Fitting a nanobody to ribosome-binding factor A

The site on bacterial ribosome-binding factor A poses a mixed chemical problem. Acidic side chains on a helix lie beside exposed hydrophobic groups and a strand whose backbone offers hydrogen bonds. A binder must cover the greasy parts while finding partners for the polar groups it takes out of water. All structures and binding changes described here come from computation, with no laboratory measurement.

Target sequence: MSRSARVGDLLIEELSDLLLREIKDPRIGFVTITEAEVSDDLRHARVYVVTHETGEERQRTLEGLQSARSYLRAALGRRLRLRYIPELTFCIDETLERGLRIHEILKSLETGEKLDGQGS

Starting nanobody: QVQLQESGGGLVQPGGSLRLSCAASGSIRMINLMGWYRQAPGKQREQVATINLGGNTIYADSVKGRFTISRDNAKNTVYLQMNSLKPEDTAVYYCNALALVGGGKSRESWGQGTQVTVSS

This is the structural model for those sequences.
Amino acid sequence: MSRSARVGDLLIEELSDLLLREIKDPRIGFVTITEAEVSDDLRHARVYVVTHETGEERQRTLEGLQSARSYLRAALGRRLRLRYIPELTFCIDETLERGLRIHEILKSLETGEKLDGQGS
Amino acid sequence: QVQLQESGGGLVQPGGSLRLSCAASGSIRMINLMGWYRQAPGKQREQVATINLGGNTIYADSVKGRFTISRDNAKNTVYLQMNSLKPEDTAVYYCNALALVGGGKSRESWGQGTQVTVSS
């Protein structure tokens, strides 16, 4: 596992805890981190989230996360022993946000296993 | 990988109650999100309730006030308390979890489902 991948794991773990314990921004509603892509030079990270919100609520959550980036980065610096904490950019995880979990539907269609009337 | 096992389904009269459980096992590092989905015959799978690591919850409008999701992080288990059950709640109920798998990524897991039937 590359160093950027290991930093990605650390970011998911520590940012998840920070969002739970330290962020009090009322704009930030339901949010869950799904992925953290860290650049090879370890200076930038794209952090993907799901919100289960739509429209203005989703936009407000993104705005809250964006405004918290400097605070979160400083908090990560106190928790992690890295020479440089990556700059954070928050993005919606569009694939998961569509609410469709393709593997259940494809499994039913491709294997011939039916979910109707029989339980699965 | 994380494996999910549902229990607690069954046949119940309208107005009755059931409590579903879903236990996660396997190589568990962090489970970011757990939830319940349901699928009635001939219908699409729909979200019922979701809970994140911090205990924040989302419910489908059709179950608000009647269903309660909770999780026991020590047991890696999620529960769905279903009260005031109606015939339209009849479905196979699936447990879903989003867990950190390493490399800065999370993966979805699904249970096999448990049948809930609400009928006089």
């Amino acid at each position: 596992m590359s160093r950027s991948a290991r930093v990605g794991d650390l970011l998911i773990e520590e940012l998840s805890d920070l969002l739970l314990r330290e962020i009090k921004d009322p704009r930030i509603g339901f949010v869950t981190i799904t992925e953290a892509e860290v650049s090879d030079d370890l200076r930038h990270a794209r952090v993907y989230v799901v919100t289960h919100e739509t429209g203005e609520e989703r936009q407000r959550t993104l705005e809250g996360l964006q405004s918290a980036r400097s605070y979160l980065r400083a908090a990560l610096g106190r928790r992690l022993r890295l020479r440089y904490i990556p700059e954070l950019t928050f993005c919606i995880d569009e694939t998961l946000e569509r609410g469709l979990r393709i593997h259940e539907i494809l499994k039913s269609l491709e294997t011939g296993e039916k979910l109707d009337g029989q339980g699965s | 990988q994380v494996q999910l096992q549902e229990s607690g389904g069954g046949l119940v009269q309208p107005g009755g109650s059931l409590r579903l459980s879903c236990a996660a096992s396997g190589s568990i590092r962090m489970i970011n999100l757990m939830g319940w989905y349901r699928q009635a015959p001939g219908k699409q799978r729909e979200q019922v309730a979701t809970i994140n690591l911090g205990g924040n919850t989302i419910y489908a409008d059709s179950v608000k006030g009647r269903f309660t999701i909770s999780r026991d992080n020590a047991k890696n288990t999620v529960y769905l308390q279903m009260n005031s059950l109606k015939p339209e709640d009849t479905a196979v109920y699936y447990c879903n979890a989003l867990a950190l798998v390493g490399g800065g990524k999370s993966r979805e897991s699904w249970g096999q489902g448990t049948q809930v039937t609400v009928s006089s």

Numbering is sequential along each chain and follows no antibody scheme. In the starting model, the binder's CDR1 loop meets the acidic helix, with Arg29 forming a salt bridge to target Asp9. CDR2 gathers around target Phe30, and CDR3 runs along the target strand from Thr34 to Ala36. Each step makes one or more substitutions in the binder and is compared with the reference, the best design up to that point.

Step 1, Gly54Ala in CDR2, is predicted to be harmless but no real help. The glycine only grazes target Leu20, and the new methyl group rests against it. This small hydrophobic contact apparently adds little, and the starting design remains the reference.

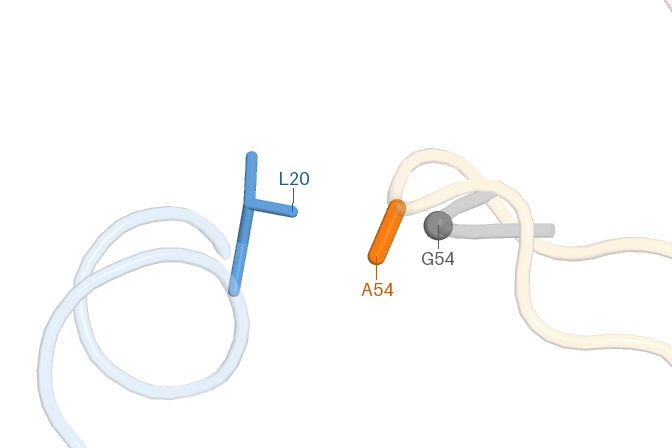
Gly54Ala beside target Leu20, with the old side chain gray, the new one orange and target residues blue, as in all close-ups. Each close-up shows one of several predicted models, with close polar atoms joined by dashes; the description keeps to bonds found in a majority of the models.

Step 2 combines Asn32Leu/Asn52Gly/Gly104Ser/Ser106Thr and is expected to give a far weaker binder. In the reference, these positions hydrogen bond to the target backbone at Ile33, Val31, Ala36 and Thr34, respectively. The variant cannot be placed on the target with confidence, so its contacts are unknown and no single substitution can be blamed.

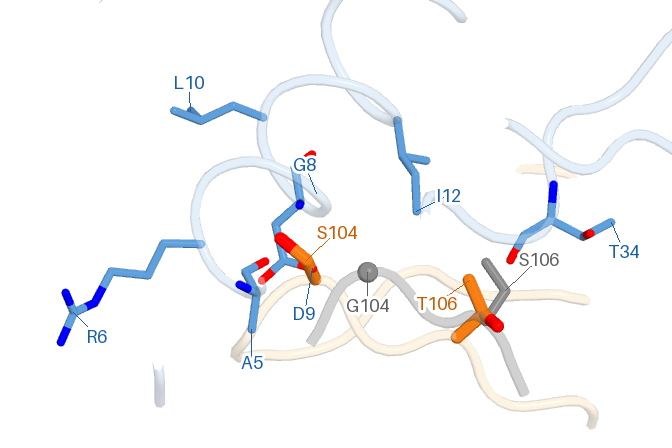
Gly104Ser/Ser106Thr laid onto the earlier design's pose, near target Asp9, Ile12 and Thr34.

In step 3, Val101Ser in CDR3 leaves predicted binding about the same. Neither side chain keeps steady contact with the target, yet the binder shifts. Its Leu53 reaches target Glu13 as its Leu100 leaves that residue, among other exchanges. The gains and losses may cancel, and the reference stands.

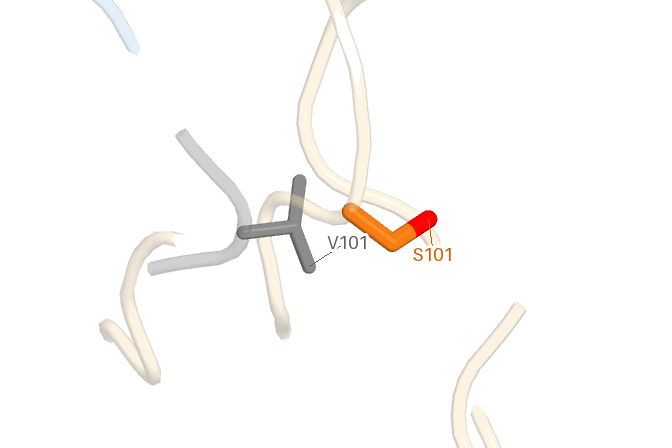
Val101Ser, with no target residue close enough to be drawn.

Step 4, Arg29Val in CDR1, is predicted to be harmful. Arginine forms a salt bridge with target Asp9, whereas the short, uncharged valine finds no lasting partner. This suggests that the acidic helix rewards a long, positive side chain here, and the arginine stays.

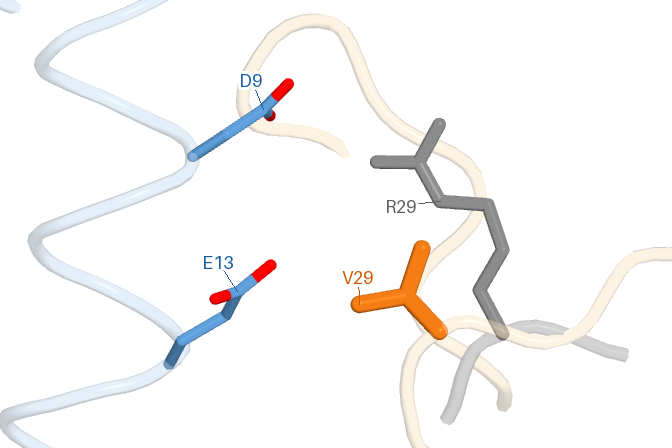
Arg29Val near target Asp9 and Glu13.

Step 5 introduces Asn32Leu/Asn56Gly/Ile58Leu/Leu98Ile, and the result is expected to be a stronger binder. In CDR1, Leu32 gives up the hydrogen bond to the backbone of target Ile33 and packs against target Thr34. In CDR2, Gly56 largely lets go of target Phe30, while Leu58 still covers target Phe30 and His52. Ile98 in CDR3 keeps its predecessor's partners, target Thr34 and Leu96.

Elsewhere, binder Thr50 reaches target Phe30, and binder Tyr37 and Asn52 gain hydrogen bonds to target His52 and Thr32, although some packing on the acidic helix is lost. A better fit over the strand and its neighboring loops is a plausible explanation, but the credit belongs to the set. It becomes the reference.

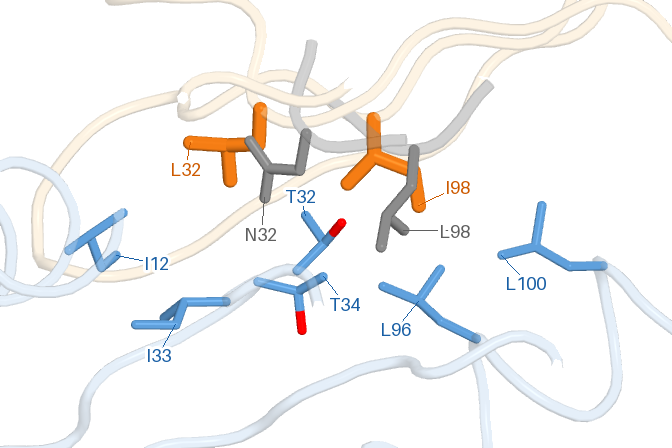
Asn32Leu/Leu98Ile among target Thr32, Ile33, Thr34 and Leu96.

With Gly56Tyr in step 6, the design is expected to be a weaker binder. The ring packs against target Leu20 and Phe30, where glycine makes only a glancing contact with Phe30. However, binder Thr50 loses Phe30 and binder Tyr37 loses its bond to target His52. The added bulk may unseat its neighbors, and the glycine is kept.

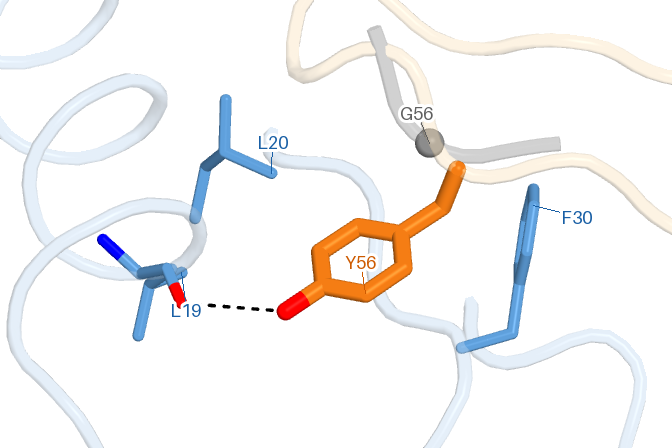
Gly56Tyr beside target Leu19, Leu20 and Phe30.

Step 7, Asn52Gly/Ile98Tyr/Gly104Ser/Ser106Thr, is predicted to be very harmful. The binder takes a different pose, in which Tyr98 moves from target Thr34 and Leu96 to hydrogen bond with Thr32. Ser104 adds bonds to the backbone of target Ala5 and Ala36, and Thr106 packs on target Ile12 and Thr34. Gly52, however, loses the asparagine's packing on target Phe30 and its bonds to Val31 and Thr32. New contacts in a changed pose need not repay those lost, and the set is dropped.

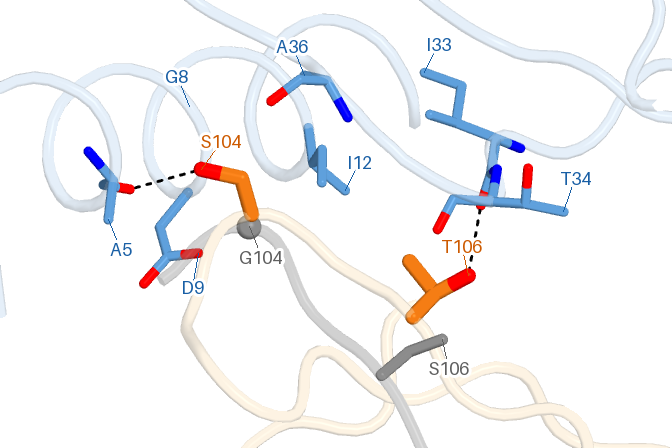
Gly104Ser/Ser106Thr near target Ala5, Asp9, Ile12, Thr34 and Ala36.

Step 8 makes Gly54Arg/Leu58Ile/Ser106Thr/Glu108Leu, with little predicted change in binding. Arg54 bonds to the backbone of target Glu13 and lies along Ser16 and Asp17, and Leu108 trades target Leu96 for Gly99 and Leu100. Meanwhile, Ile58 loses target His52, Thr106 loses the bond to target Thr34, and binder Gly103 and Gly104 release target Asp9. These effects may offset one another, and the reference is unchanged.

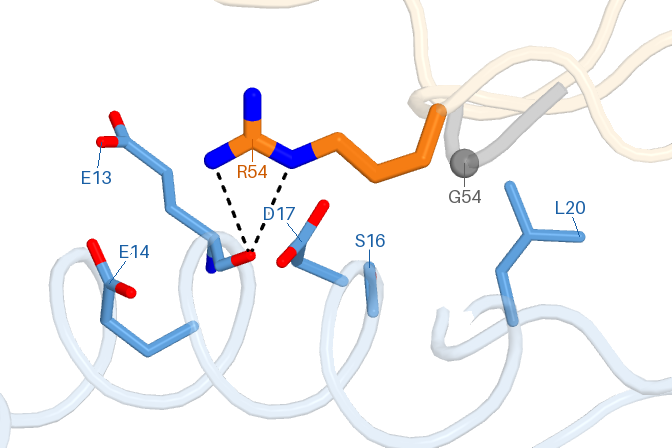
Gly54Arg along target Glu13, Ser16, Asp17 and Leu20.

Leu33Ile, the CDR1 substitution of step 9, is expected to make a weaker binder. Leucine touches both target Phe30 and Thr32, but isoleucine keeps only Thr32. The two are equal in size, so shape is the likely cause: isoleucine branches closer to the backbone and no longer meets the aromatic ring. Leucine stays.

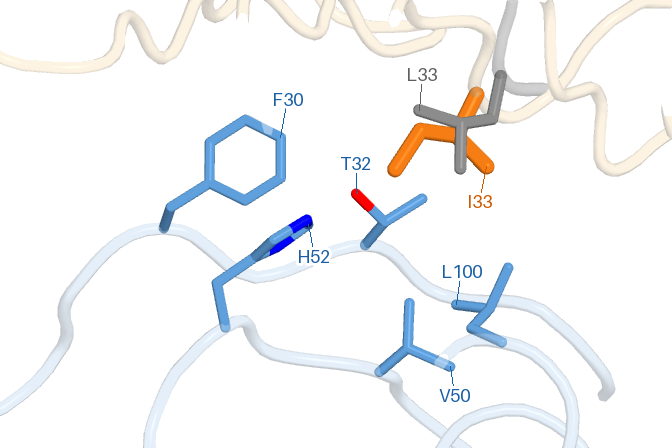
Leu33Ile near target Phe30, Thr32 and His52.

Step 10 tests Ser106Thr alone, and it is predicted to be harmful. The serine hydrogen bonds to the backbone of target Thr34, while threonine only brushes Thr34 and Leu96. Binder Gly103 and Gly104 also lose their bonds to target Asp9, and binder Tyr37 its bond to target His52. The extra methyl group may sit awkwardly where CDR3 approaches the strand, and it is not kept.

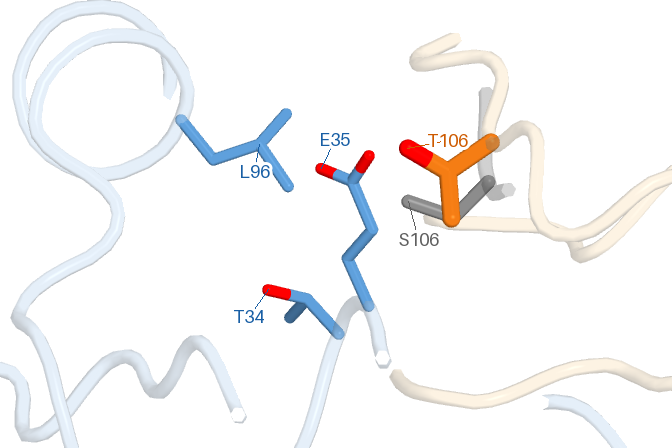
Ser106Thr beside target Thr34, Glu35 and Leu96.

Step 11, Ser106Gly, is predicted to be helpful. Glycine also gives up the serine's bond to target Thr34, and the neighboring CDR3 bonds to target Asp9 and Ala36 disappear. This time, binder Met30 gains packing on target Asp9 and Ile12, and binder Leu53 also reaches Ile12. Removing the side chain may let the binder settle against the helix in a way that threonine does not. This design becomes the reference.

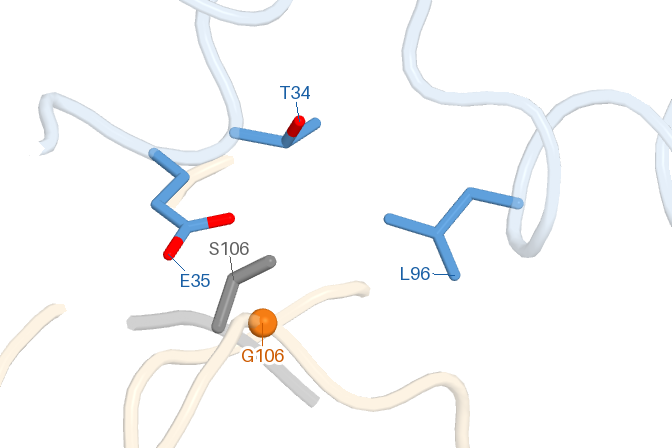
Ser106Gly beside target Thr34, Glu35 and Leu96.

In step 12, Leu33Phe/Gly54Asn/Ile98Tyr/Lys105Arg is expected to yield a weaker binder. Phe33 keeps target Thr32 and reaches His52 and Leu96, but leaves Phe30. Asn54 bonds to the backbone of target Glu13 and Ser16, Tyr98 adds target Thr34 to the existing Leu96 contact, and Arg105 loosens the hold on target Glu35. The loss of Phe30 echoes Leu33Ile, though its effect cannot be separated here. None is carried forward.

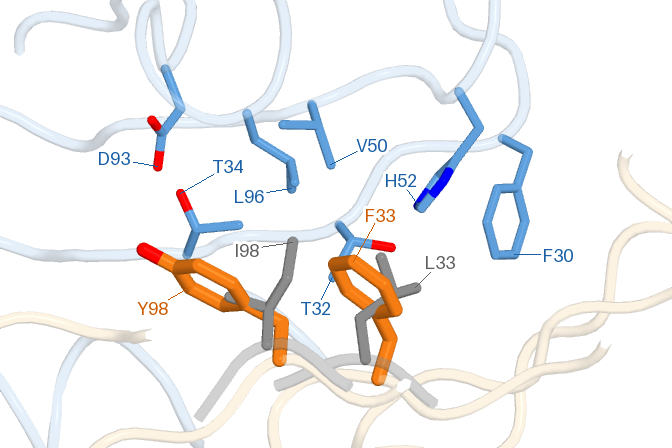
Leu33Phe/Ile98Tyr among target Phe30, Thr32, Thr34, His52 and Leu96.

Step 13 pairs Thr50Phe with Arg107Tyr and is expected to produce a stronger binder. Threonine in CDR2 touches target Phe30, while the larger phenylalanine spans both Phe30 and His52. The binder's framework residue Gln47 also gains packing and a hydrogen bond with target His52. Position 107 in CDR3 has no steady contact before or after. Aromatic packing is an attractive explanation, but neither substitution is tested alone. Both enter the reference.

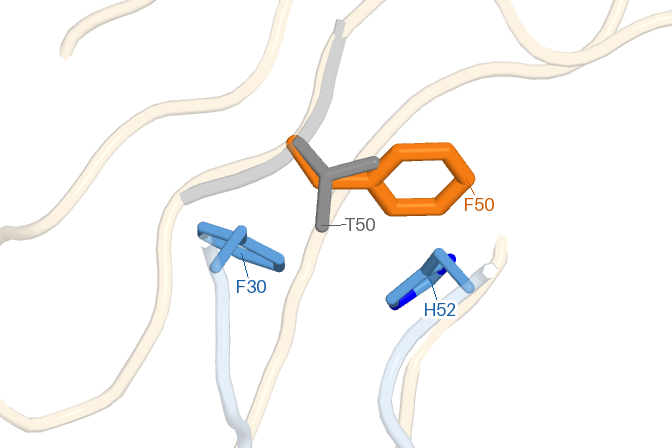
Thr50Phe beside target Phe30 and His52, with the old binder laid onto the new pose.

Gly56Arg, in step 14, is predicted to be harmful. Like tyrosine earlier, arginine packs on target Leu20 and Phe30, which glycine scarcely touches. It also brings a charge to a hydrophobic patch. Since both large side chains fare worse, crowding is the simpler inference, and glycine remains.

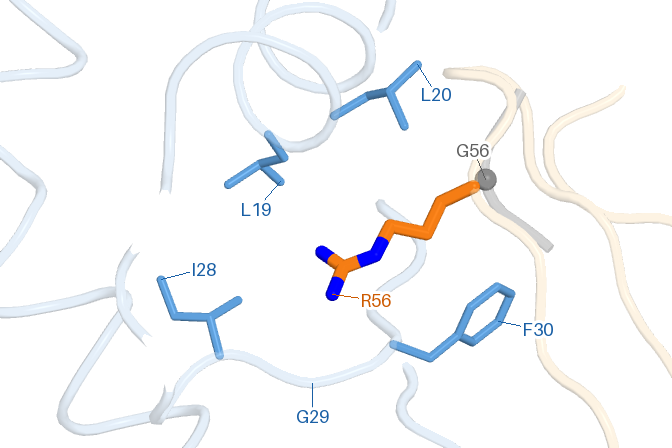
Gly56Arg near target Leu19, Leu20 and Phe30.

Step 15, Met30Arg in CDR1, is predicted to be harmless, without a clear gain. Methionine lies across target Asp9, Ile12 and Glu13. Arginine replaces that packing with a salt bridge to Glu13, which binder Leu53 no longer touches. Charge pairing and packing seem to trade about evenly, and the reference keeps methionine.

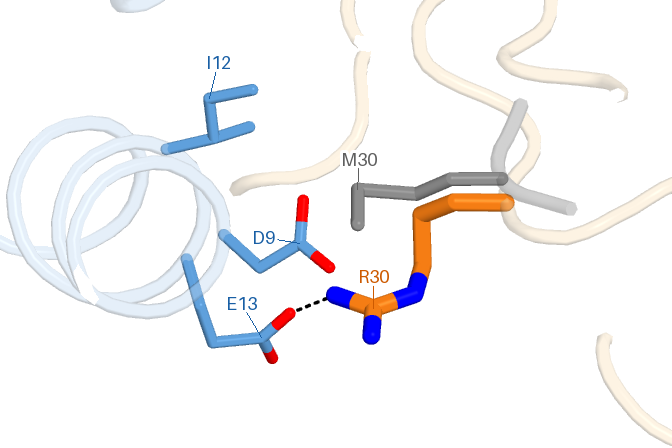
Met30Arg near target Asp9, Ile12 and Glu13.

Step 16 places Leu53Pro in CDR2 and is expected to give a weaker binder. Leucine rests on target Ile12, Glu13 and Ser16, while proline holds none of them. The pose shifts, and binder Asn52 loses its bond to the backbone of target Val31. Proline's short reach and restricted backbone may both contribute, so leucine is retained.

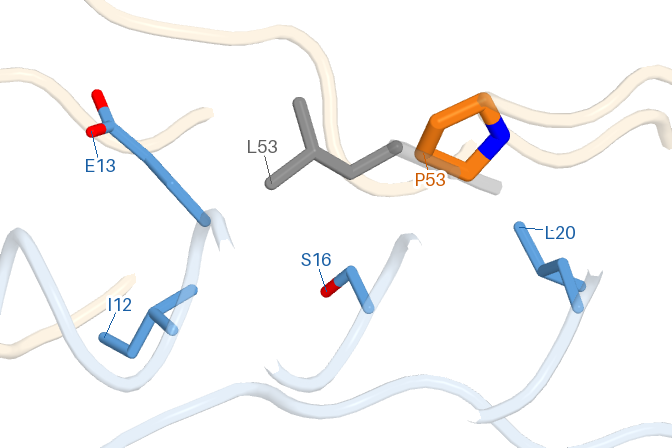
Leu53Pro near target Ile12, Glu13, Ser16 and Leu20.

In step 17, Arg29Ser/Asn52Gly is predicted to be severely harmful. Ser29 loses the salt bridge to target Asp9 and the contact with Met1, and Gly52 leaves target Phe30, Val31 and Thr32. The binder shifts, gaining a salt bridge from its Glu108 to target Arg98, but its Phe50 and Leu53 lose target Phe30 and Ile12. Removing attachments to the helix and strand together probably undermines the pose, and the reference stands.

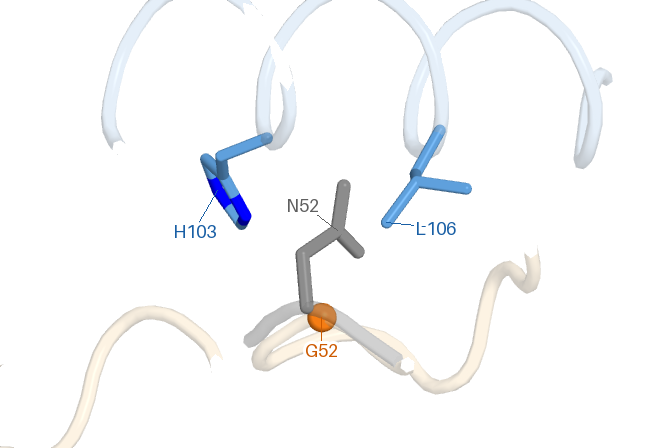
Asn52Gly near target His103 and Leu106, with the old binder laid onto the new pose.

The best design overall is that of step 13, carrying Asn32Leu/Thr50Phe/Asn56Gly/Ile58Leu/Leu98Ile/Ser106Gly/Arg107Tyr. It is expected to be a far stronger binder than the starting nanobody, and its interface is modelled with confidence.

Final nanobody: QVQLQESGGGLVQPGGSLRLSCAASGSIRMILLMGWYRQAPGKQREQVAFINLGGGTLYADSVKGRFTISRDNAKNTVYLQMNSLKPEDTAVYYCNAIALVGGGKGYESWGQGTQVTVSS

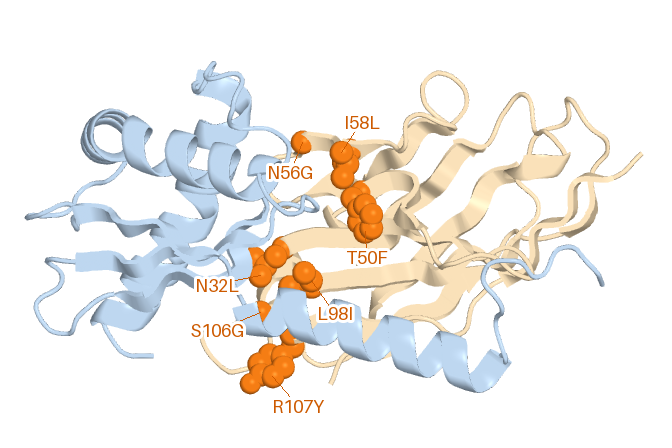
The whole final complex, with the target pale blue, the binder pale orange and side chains that differ from the start as orange spheres.

Against this target, the predictions favor close hydrophobic and aromatic packing around its Phe30 and His52, supplied by binder Leu33, Phe50 and Leu58. Binder Leu32 and Ile98 extend the cover to target Thr34 and Leu96, though their benefit is seen only as part of a set. On the acidic helix, the predictions favor Arg29 opposite target Asp9 and Leu53 against target Ile12, while binder position 30 accepts methionine or arginine. Binder Asn52, bonded to the backbone of target Val31, appears worth keeping: every variant with glycine there fares far worse, although always alongside other substitutions.

The predictions also favor glycine at binder position 56, and at 106, where the final model pairs its backbone with that of target Thr34. They argue against large side chains at 56, threonine at 106, isoleucine at 33, proline at 53 and loss of the arginine at 29. Added contacts at 54 bring no evident gain, so a new contact should be weighed against what it displaces.